Nanobody substitutions against a flavin reductase

The target is flavin reductase from Methylobacterium sp. BTF04.

Target sequence: MVTPAELRKACAAFGTGVTVVTTREADRDYGMTVNAFLSLSLDPPLIGICIGLRARMLTRIQATGRFAVSVLSDDMADLAWHFAGRGSGATVPAFDDVAGLPIVRGAQAHFVTRLHATIPVGDHLLFVGAVETASRTADNRPLMFHNAAFGALIAPDAKEGAAPLRAVG

Starting nanobody, numbered sequentially along the chain: QVQLQESGGGLVQPGGSLRLSCAASGTFSRILFIGWYRQAPGKERELVASITVYEVTDYAESVEGRFTISRDNVKNTLYLQMNSLKPEDTAMYYCRDLVEGSWGQGTQVTVSS

Structure prediction before any mutation:
């Protein structure tokens, strides 16, 4: 049986984007940094977020029946630390209201969902959201998470000036 | 099939207290995430308190500071201690397994003078 330390070390090699998951109950907004995001289905349109059983966000999502996901850009590492509970206190999050839920202002993309299913996965729950609204709203580079550190995406390895295929015509 | 059975409801004066219980029946199983909902006449059910298997609790703003959720993992029983009750707390109270979606039958709480 693999140890938790061995599993965490292996998982850390898998680079991910970074999101902030939000919900709104009455006039209060709640947010949590999550990198365990999945695109699950196009038809019906479903995404997933995986949240540990020790997180208070579980109750807020269950109470509201809705959550939003904001895909962070590479200039948002301080925001990611803030919603991971390790902010410096200088971070002042700014949100837009999209379909009644808070979306991180300037996020590359967002999803607004209605809770579709809650699936137990060991010490986590997988919340499956039926996507009501999704938008690609900025053309920034994504915030990356790799080896327990935030980073930035290096430009794709494209062969500039190459003519991979001849144009028809 | 696991069934949930609520008890402990009743009529109480404003400012009073009640303790609700929710017992699971059927197979003995580990309940990961469970909570109390209430439904007042003419309203939708609302989640008022929840607790995870790690005893992480949370509450609706309307009951925070007055209600306390707890669980007895040996007896597989969920409790809701309700203090400083108000007429607005009048509702049918249900426990629900928040992962499997199972509901109890409900117990009535009525707060009136």
């Amino acid at each position: 049986m693999v140890t938790p330390a061995e599993l965490r070390k292996a998982c850390a090699a898998f680079g991910t984007g970074v999101t902030v998951v939000t919900t709104r109950e009455a006039d209060r907004d709640y947010g949590m940094t999550v990198n365990a995001f999945l695109s699950l289905s196009l038809d019906p349109p479903l995404i997933g977020i995986c949240i540990g059983l020790r997180a208070r966000m579980l109750t807020r999502i269950q109470a509201t029946g809705r959550f939003a996901v904001s895909v962070l850009s590479d200039d948002m590492a301080d925001l990611a630390w803030h919603f991971a509970g390790r902010g410096s206190g200088a971070t002042v999050p700014a949100f837009d209201d999209v379909a009644g839920l808070p979306i991180v202002r300037g996020a590359q993309a967002h999803f607004v969902t209605r809770l579709h299913a809650t699936i137990p996965v060991g010490d986590h729950l997988l919340f499956v959201g039926a996507v009501e609204t999704a938008s690609r709203t900025a053309d920034n580079r994504p915030l990356m998470f790799h080896n327990a550190a935030f980073g930035a995406l290096i430009a794709p390895d494209a062969k500039e000036g190459a003519a991979p295929l001849r144009a028809v015509g | 099939q696991v069934q949930l059975q609520e008890s402990g409801g009743g009529l109480v004066q404003p400012g009073g207290s009640l303790r609700l219980s929710c017992a699971a029946s059927g197979t003995f199983s580990r309940i990961l995430f469970i909570g109390w909902y209430r439904q007042a006449p003419g309203k939708e059910r609302e989640l008022v308190a929840s607790i995870t298997v790690y005893e992480v609790t949370d509450y609706a703003e309307s009951v925070e500071g007055r209600f306390t959720i707890s669980r007895d993992n040996v007896k597989n029983t969920l409790y809701l201690q309700m203090n400083s009750l108000k007429p607005e707390d009048t509702a049918m109270y249900y426990c629900r397994d928040l992962v499997e979606g199972s509901w109890g039958q409900g117990t009535q709480v009525t707060v009136s003078s």

All structures and binding effects here are computed estimates that only experiments could confirm.

1. Q: What do Ser50Thr and Tyr54Leu, both in the binder's CDR2, do to the starting design? A: Predicted affinity increases, making this variant the best design so far. Thr50, like serine, hydrogen-bonds to and rests against the target's helical Thr59, while Leu54 takes over tyrosine's packing on target loop residues Leu53 and Arg54. This variant alone cannot show which substitution matters.

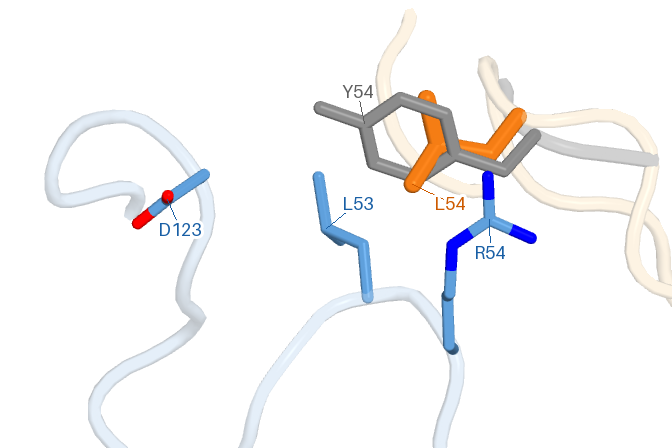
Tyr54Leu is shown with the old side chain in gray, the new one in orange and target Leu53, Arg54 and Asp123 in blue. The close-ups each come from a single predicted structure, whose polar contacts are dashed; the text counts only contacts that most of the models share.

2. Q: What follows from reversing one of them, with Thr50Ser? A: The variant is predicted to bind more weakly, so Thr50 stays. Serine keeps the hydrogen bond and packing with target Thr59, which binder Phe33 now also touches. The contacts leave the difference unexplained, though threonine's extra methyl may fill space or steady the hydroxyl.

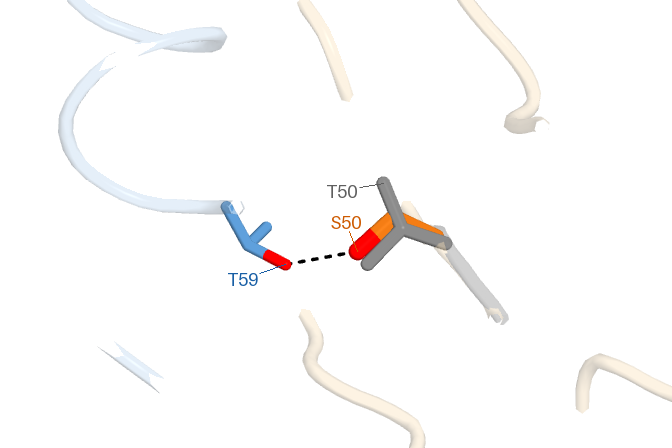
Thr50Ser is shown beside target Thr59.

3. Q: How does Phe33Asp in CDR1 fare together with Asp58Phe in CDR2? A: Predicted affinity decreases sharply, and neither is kept. Phe33 had nestled against target Leu58, Gln62 and Leu125, while Asp58 had formed salt bridges with target Arg56 and Arg60. The variant cannot be placed reliably on the target. A charge on a largely nonpolar patch is plausibly costly, but either substitution could be responsible.

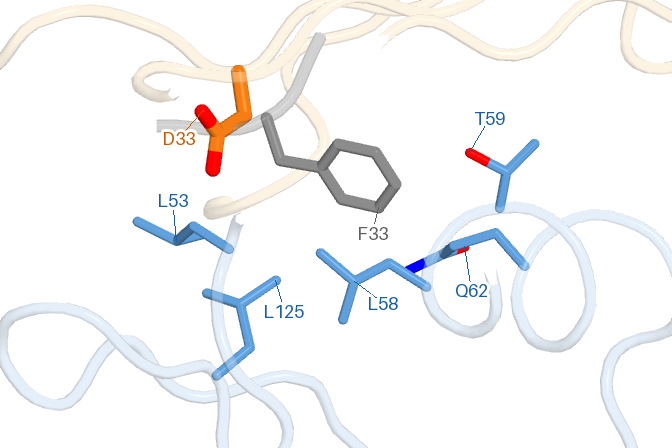
Phe33Asp is laid onto the earlier design's pose, near target Leu58, Gln62 and Leu125.

4. Q: What is the effect of Val99Thr in CDR3? A: It is expected to hurt binding, and valine stays. Val99 rests on Pro120 in a target strand, whereas threonine only grazes target Thr118, Pro120 and Leu125. The two side chains are similar in shape, which suggests that this spot prefers a methyl to a hydroxyl.

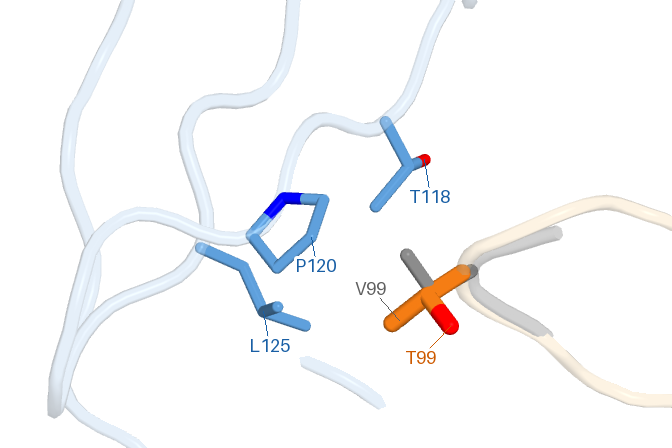
Val99Thr appears with target Thr118, Pro120 and Leu125.

5. Q: What happens with Leu54Ile in CDR2? A: Predicted affinity is about the same, so leucine remains. Both isomers lie against target Leu53 and Arg54, and this loop seems indifferent to where the side chain branches.

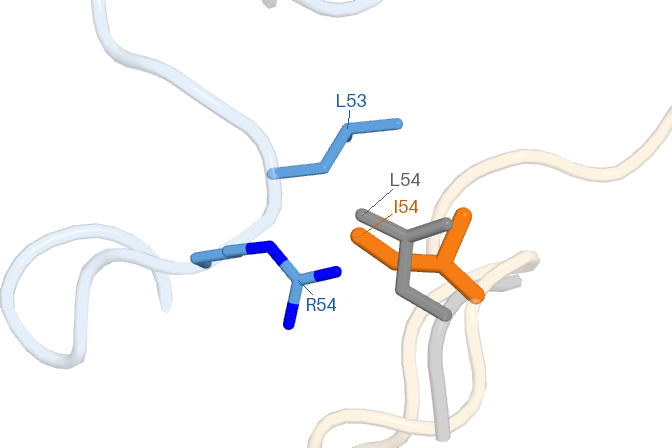
Leu54Ile is drawn beside target Leu53 and Arg54.

6. Q: How does the design respond to Asp58Gly in CDR2? A: It is predicted to bind far more tightly and becomes the best design so far. Aspartate's salt bridges to target Arg56 and Arg60 disappear, and glycine merely brushes target Thr59 and Arg60. Binder Leu98 also loses its backbone hydrogen bond to target Gln62. Lost contacts do not explain a gain; perhaps aspartate crowds the helix, or shedding its water costs more than the salt bridges repay.

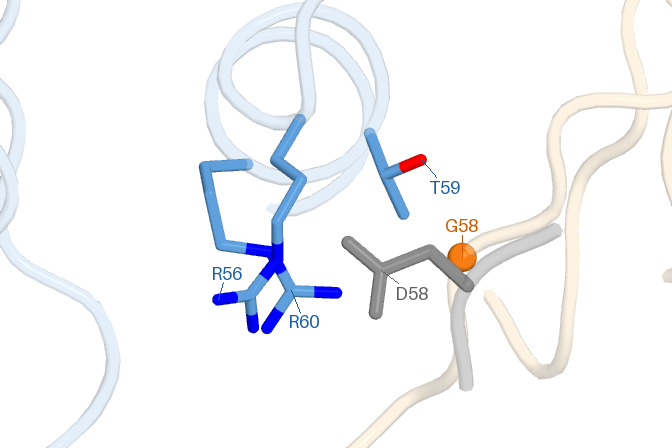
Asp58Gly is shown with target Arg56, Thr59 and Arg60.

7. Q: What does Tyr59Gln, also in CDR2, do? A: Predicted affinity increases, and Gln59 is carried forward. Both residues hydrogen-bond to target Arg60 through their backbone. The difference appears at the binder's framework Glu61, which gains packing and a backbone hydrogen bond with target Glu25, despite bringing like charges close. Removing the ring may let this stretch settle against the target.

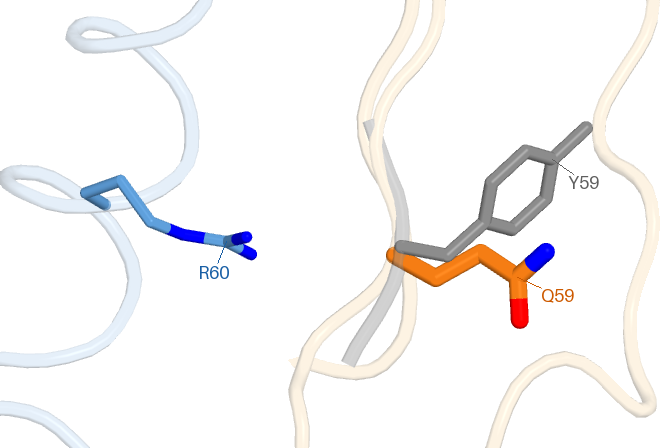
Tyr59Gln appears beside target Arg60.

8. Q: How does Val56Glu in CDR2 compare with the best design so far? A: Predicted binding is essentially unchanged, and valine stays. Glutamate preserves the packing against target Arg54 and adds a salt bridge to it. Competition from water may offset the attraction between these charges.

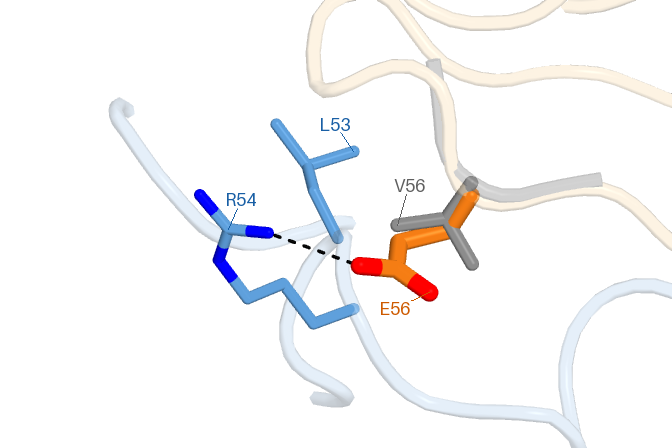
Val56Glu is drawn with target Leu53 and Arg54.

9. Q: What comes of Leu98Phe in CDR3? A: Weaker binding is predicted, so Leu98 is retained. Either side chain leans on target Gln62, but binder Glu61 loses its backbone hydrogen bond to target Glu25. The ring finds no new partner and may shift how the binder sits.

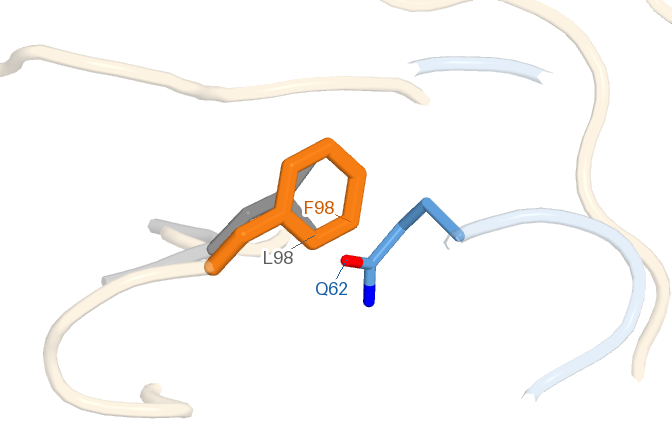
Leu98Phe is shown next to target Gln62.

10. Q: What is the result of Phe33Tyr in CDR1? A: Predicted affinity decreases steeply, and phenylalanine stays. Tyrosine still contacts target Leu58, Gln62 and Leu125 and adds a hydrogen bond to the backbone of that Leu58, but binder Thr50 no longer packs against target Thr59. Making room for the hydroxyl may disturb a close fit by more than the new bond is worth.

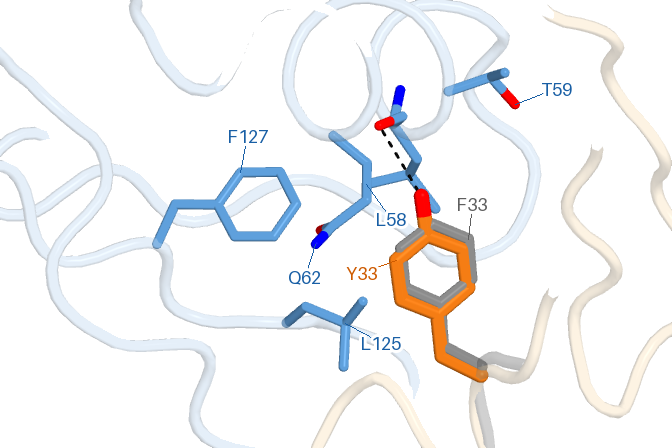
Phe33Tyr appears among target Leu58, Thr59, Gln62, Leu125 and Phe127.

11. Q: How does Glu100Gly in CDR3 fare? A: It is expected to make little difference to binding and is not adopted. Neither residue makes lasting contact with the target, which probably explains why the charge is dispensable.

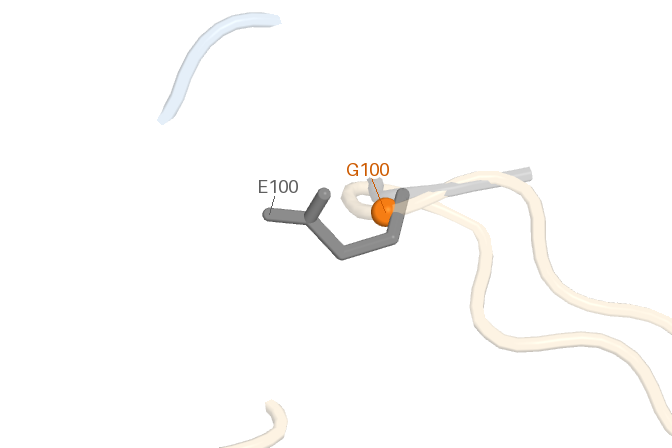
Glu100Gly is shown with no target residue close enough to draw.

12. Q: What does Gly58Glu do in CDR2? A: The variant is predicted to bind much more weakly, so glycine remains. Where glycine only skims target Thr59, glutamate presses against target Arg56, Thr59 and Arg60 and forms a salt bridge with the last. Binder Glu61 meanwhile loses its packing on target Ala26. As with aspartate, the side chain's bulk or desolvation seems to outweigh its charge pairing.

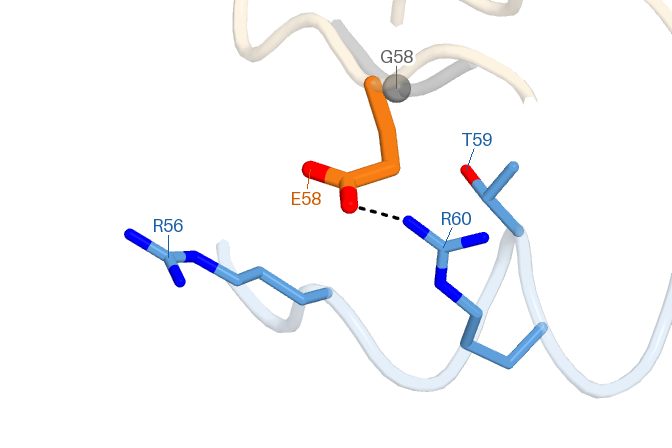
Gly58Glu is drawn beside target Arg56, Thr59 and Arg60.

13. Q: What is the effect of Leu54Phe in CDR2? A: Predicted affinity holds roughly steady, and leucine stays. The ring keeps the contacts with target Leu53 and Arg54 and also reaches target Asp123. This loop appears to accept hydrophobic side chains of several shapes without rewarding extra size.

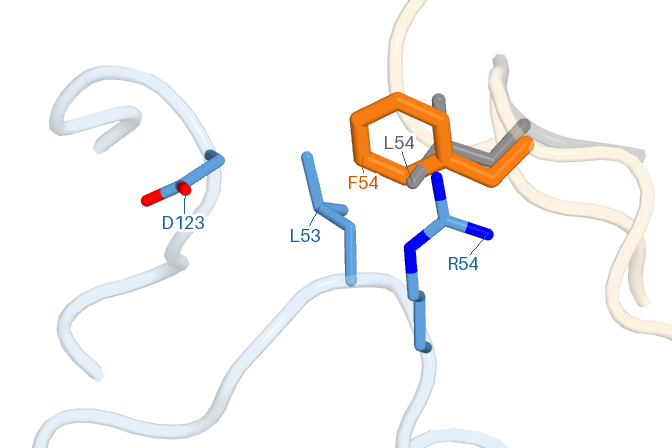
Leu54Phe appears with target Leu53, Arg54 and Asp123.

14. Q: What happens with Gly58Phe in CDR2? A: It is expected to hurt binding greatly and is discarded. Glycine's light touch on target Thr59 gives way to a complex with no dependable arrangement, so the new contacts are unknown. Since acidic and aromatic side chains both trail glycine, limited room or a need for backbone flexibility is a likelier cause than charge alone.

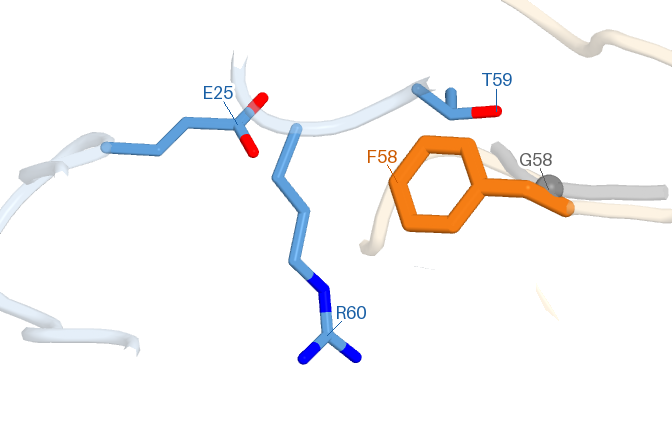
Gly58Phe is shown with target Glu25, Thr59 and Arg60.

15. Q: How does the design respond to Leu98His in CDR3? A: Its predicted affinity decreases, so leucine is kept. Histidine lies against target Gln62 as leucine does, and the contacts offer no explanation. Taken with phenylalanine, the result suggests that an aliphatic side chain fits better than a flat ring.

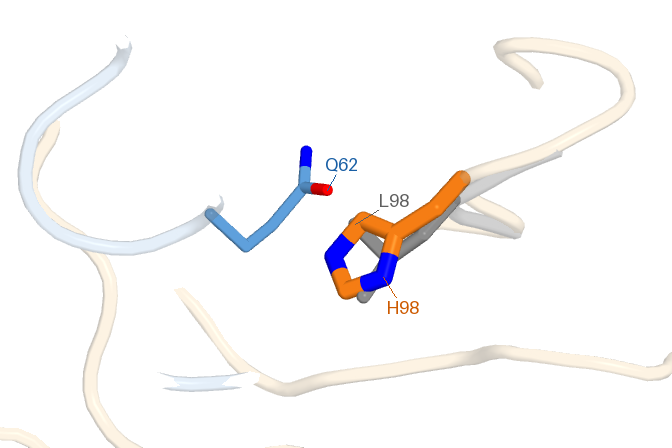
Leu98His is drawn next to target Gln62.

16. Q: What do Thr57Gln in CDR2 and Glu100Gly in CDR3 do together? A: Predicted binding stays about level, and neither is carried forward. Unlike threonine, Gln57 just reaches target Arg56, while binder position 100 remains without a steady partner. Binder Thr50 gains packing on target Gln62, but these additions apparently count for little.

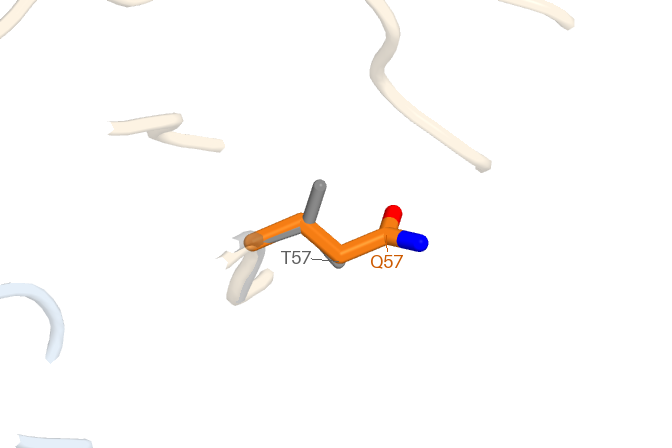
Thr57Gln appears with no target residue near enough to draw.

17. Q: What comes of pairing Val56Glu with Glu100Gly? A: The predicted affinity is much the same, leaving the best design so far in place. Glu56 rests on target Arg54 as valine does, this time without a salt bridge, and Gly100 makes no persistent contact. These substitutions are as neutral together as apart.

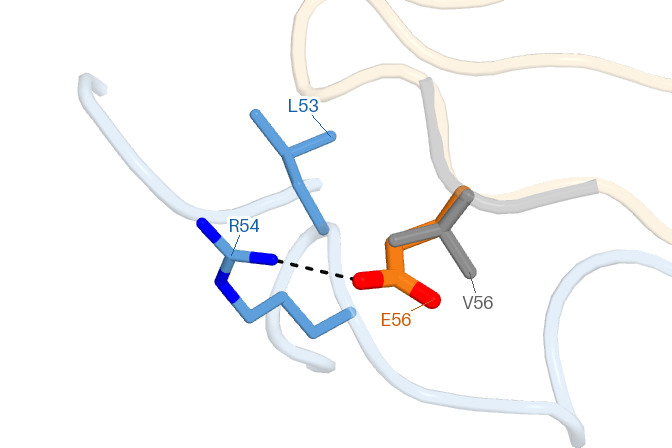
Val56Glu is shown beside target Leu53 and Arg54.

18. Q: What is the result of Phe33Glu in CDR1? A: Far weaker binding is predicted, and Phe33 stays. The ring that met target Leu58, Gln62 and Leu125 is gone, and no trustworthy pose emerges. A carboxylate probably suits those leucines poorly, and here the change at binder position 33 is enough by itself.

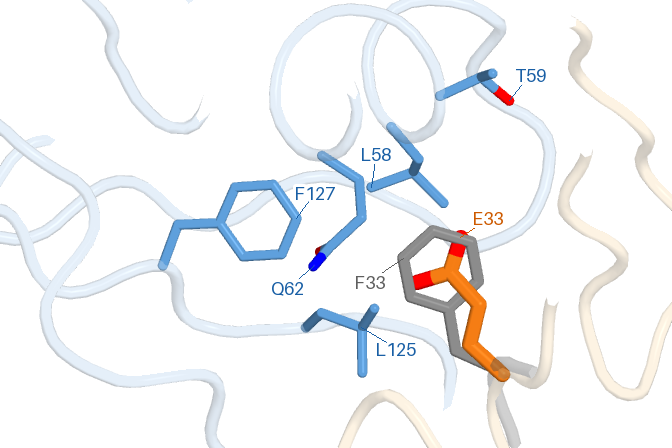
Phe33Glu is laid onto the earlier design's pose, near target Leu58, Gln62 and Leu125.

The best design overall is variant 7, which carries Ser50Thr, Tyr54Leu, Asp58Gly and Tyr59Gln and is predicted to bind far more tightly than the start, with a confidently modelled interface.

Final sequence: QVQLQESGGGLVQPGGSLRLSCAASGTFSRILFIGWYRQAPGKERELVATITVLEVTGQAESVEGRFTISRDNVKNTLYLQMNSLKPEDTAMYYCRDLVEGSWGQGTQVTVSS

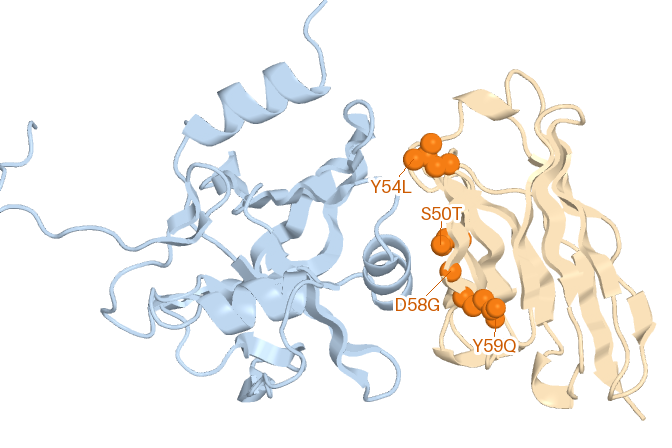
The final complex shows the target in pale blue and the binder in pale orange, with side chains that differ from the start as orange spheres.

The predictions favor a binder that fits closely against the target helix running from Leu58 to Ala63. On the binder, that means phenylalanine at 33 against target Leu58, Gln62 and Leu125, threonine at 50 against target Thr59, and glycine at 58. Glutamine is preferred to tyrosine at binder position 59, possibly because it helps Glu61 engage target Glu25. In CDR3, the aliphatic Leu98 and Val99 suit target Gln62 and Pro120, respectively. There is more freedom facing the target's Leu53 and Arg54, where binder position 54 accepts leucine, isoleucine or phenylalanine, and 56 accepts valine or glutamate.

The predictions disfavor an acidic residue or an added hydroxyl at binder position 33, acidic or bulky side chains at 58, rings at 98 and a hydroxyl at 99. They also argue against adding a salt bridge or hydrogen bond at the expense of the surrounding fit.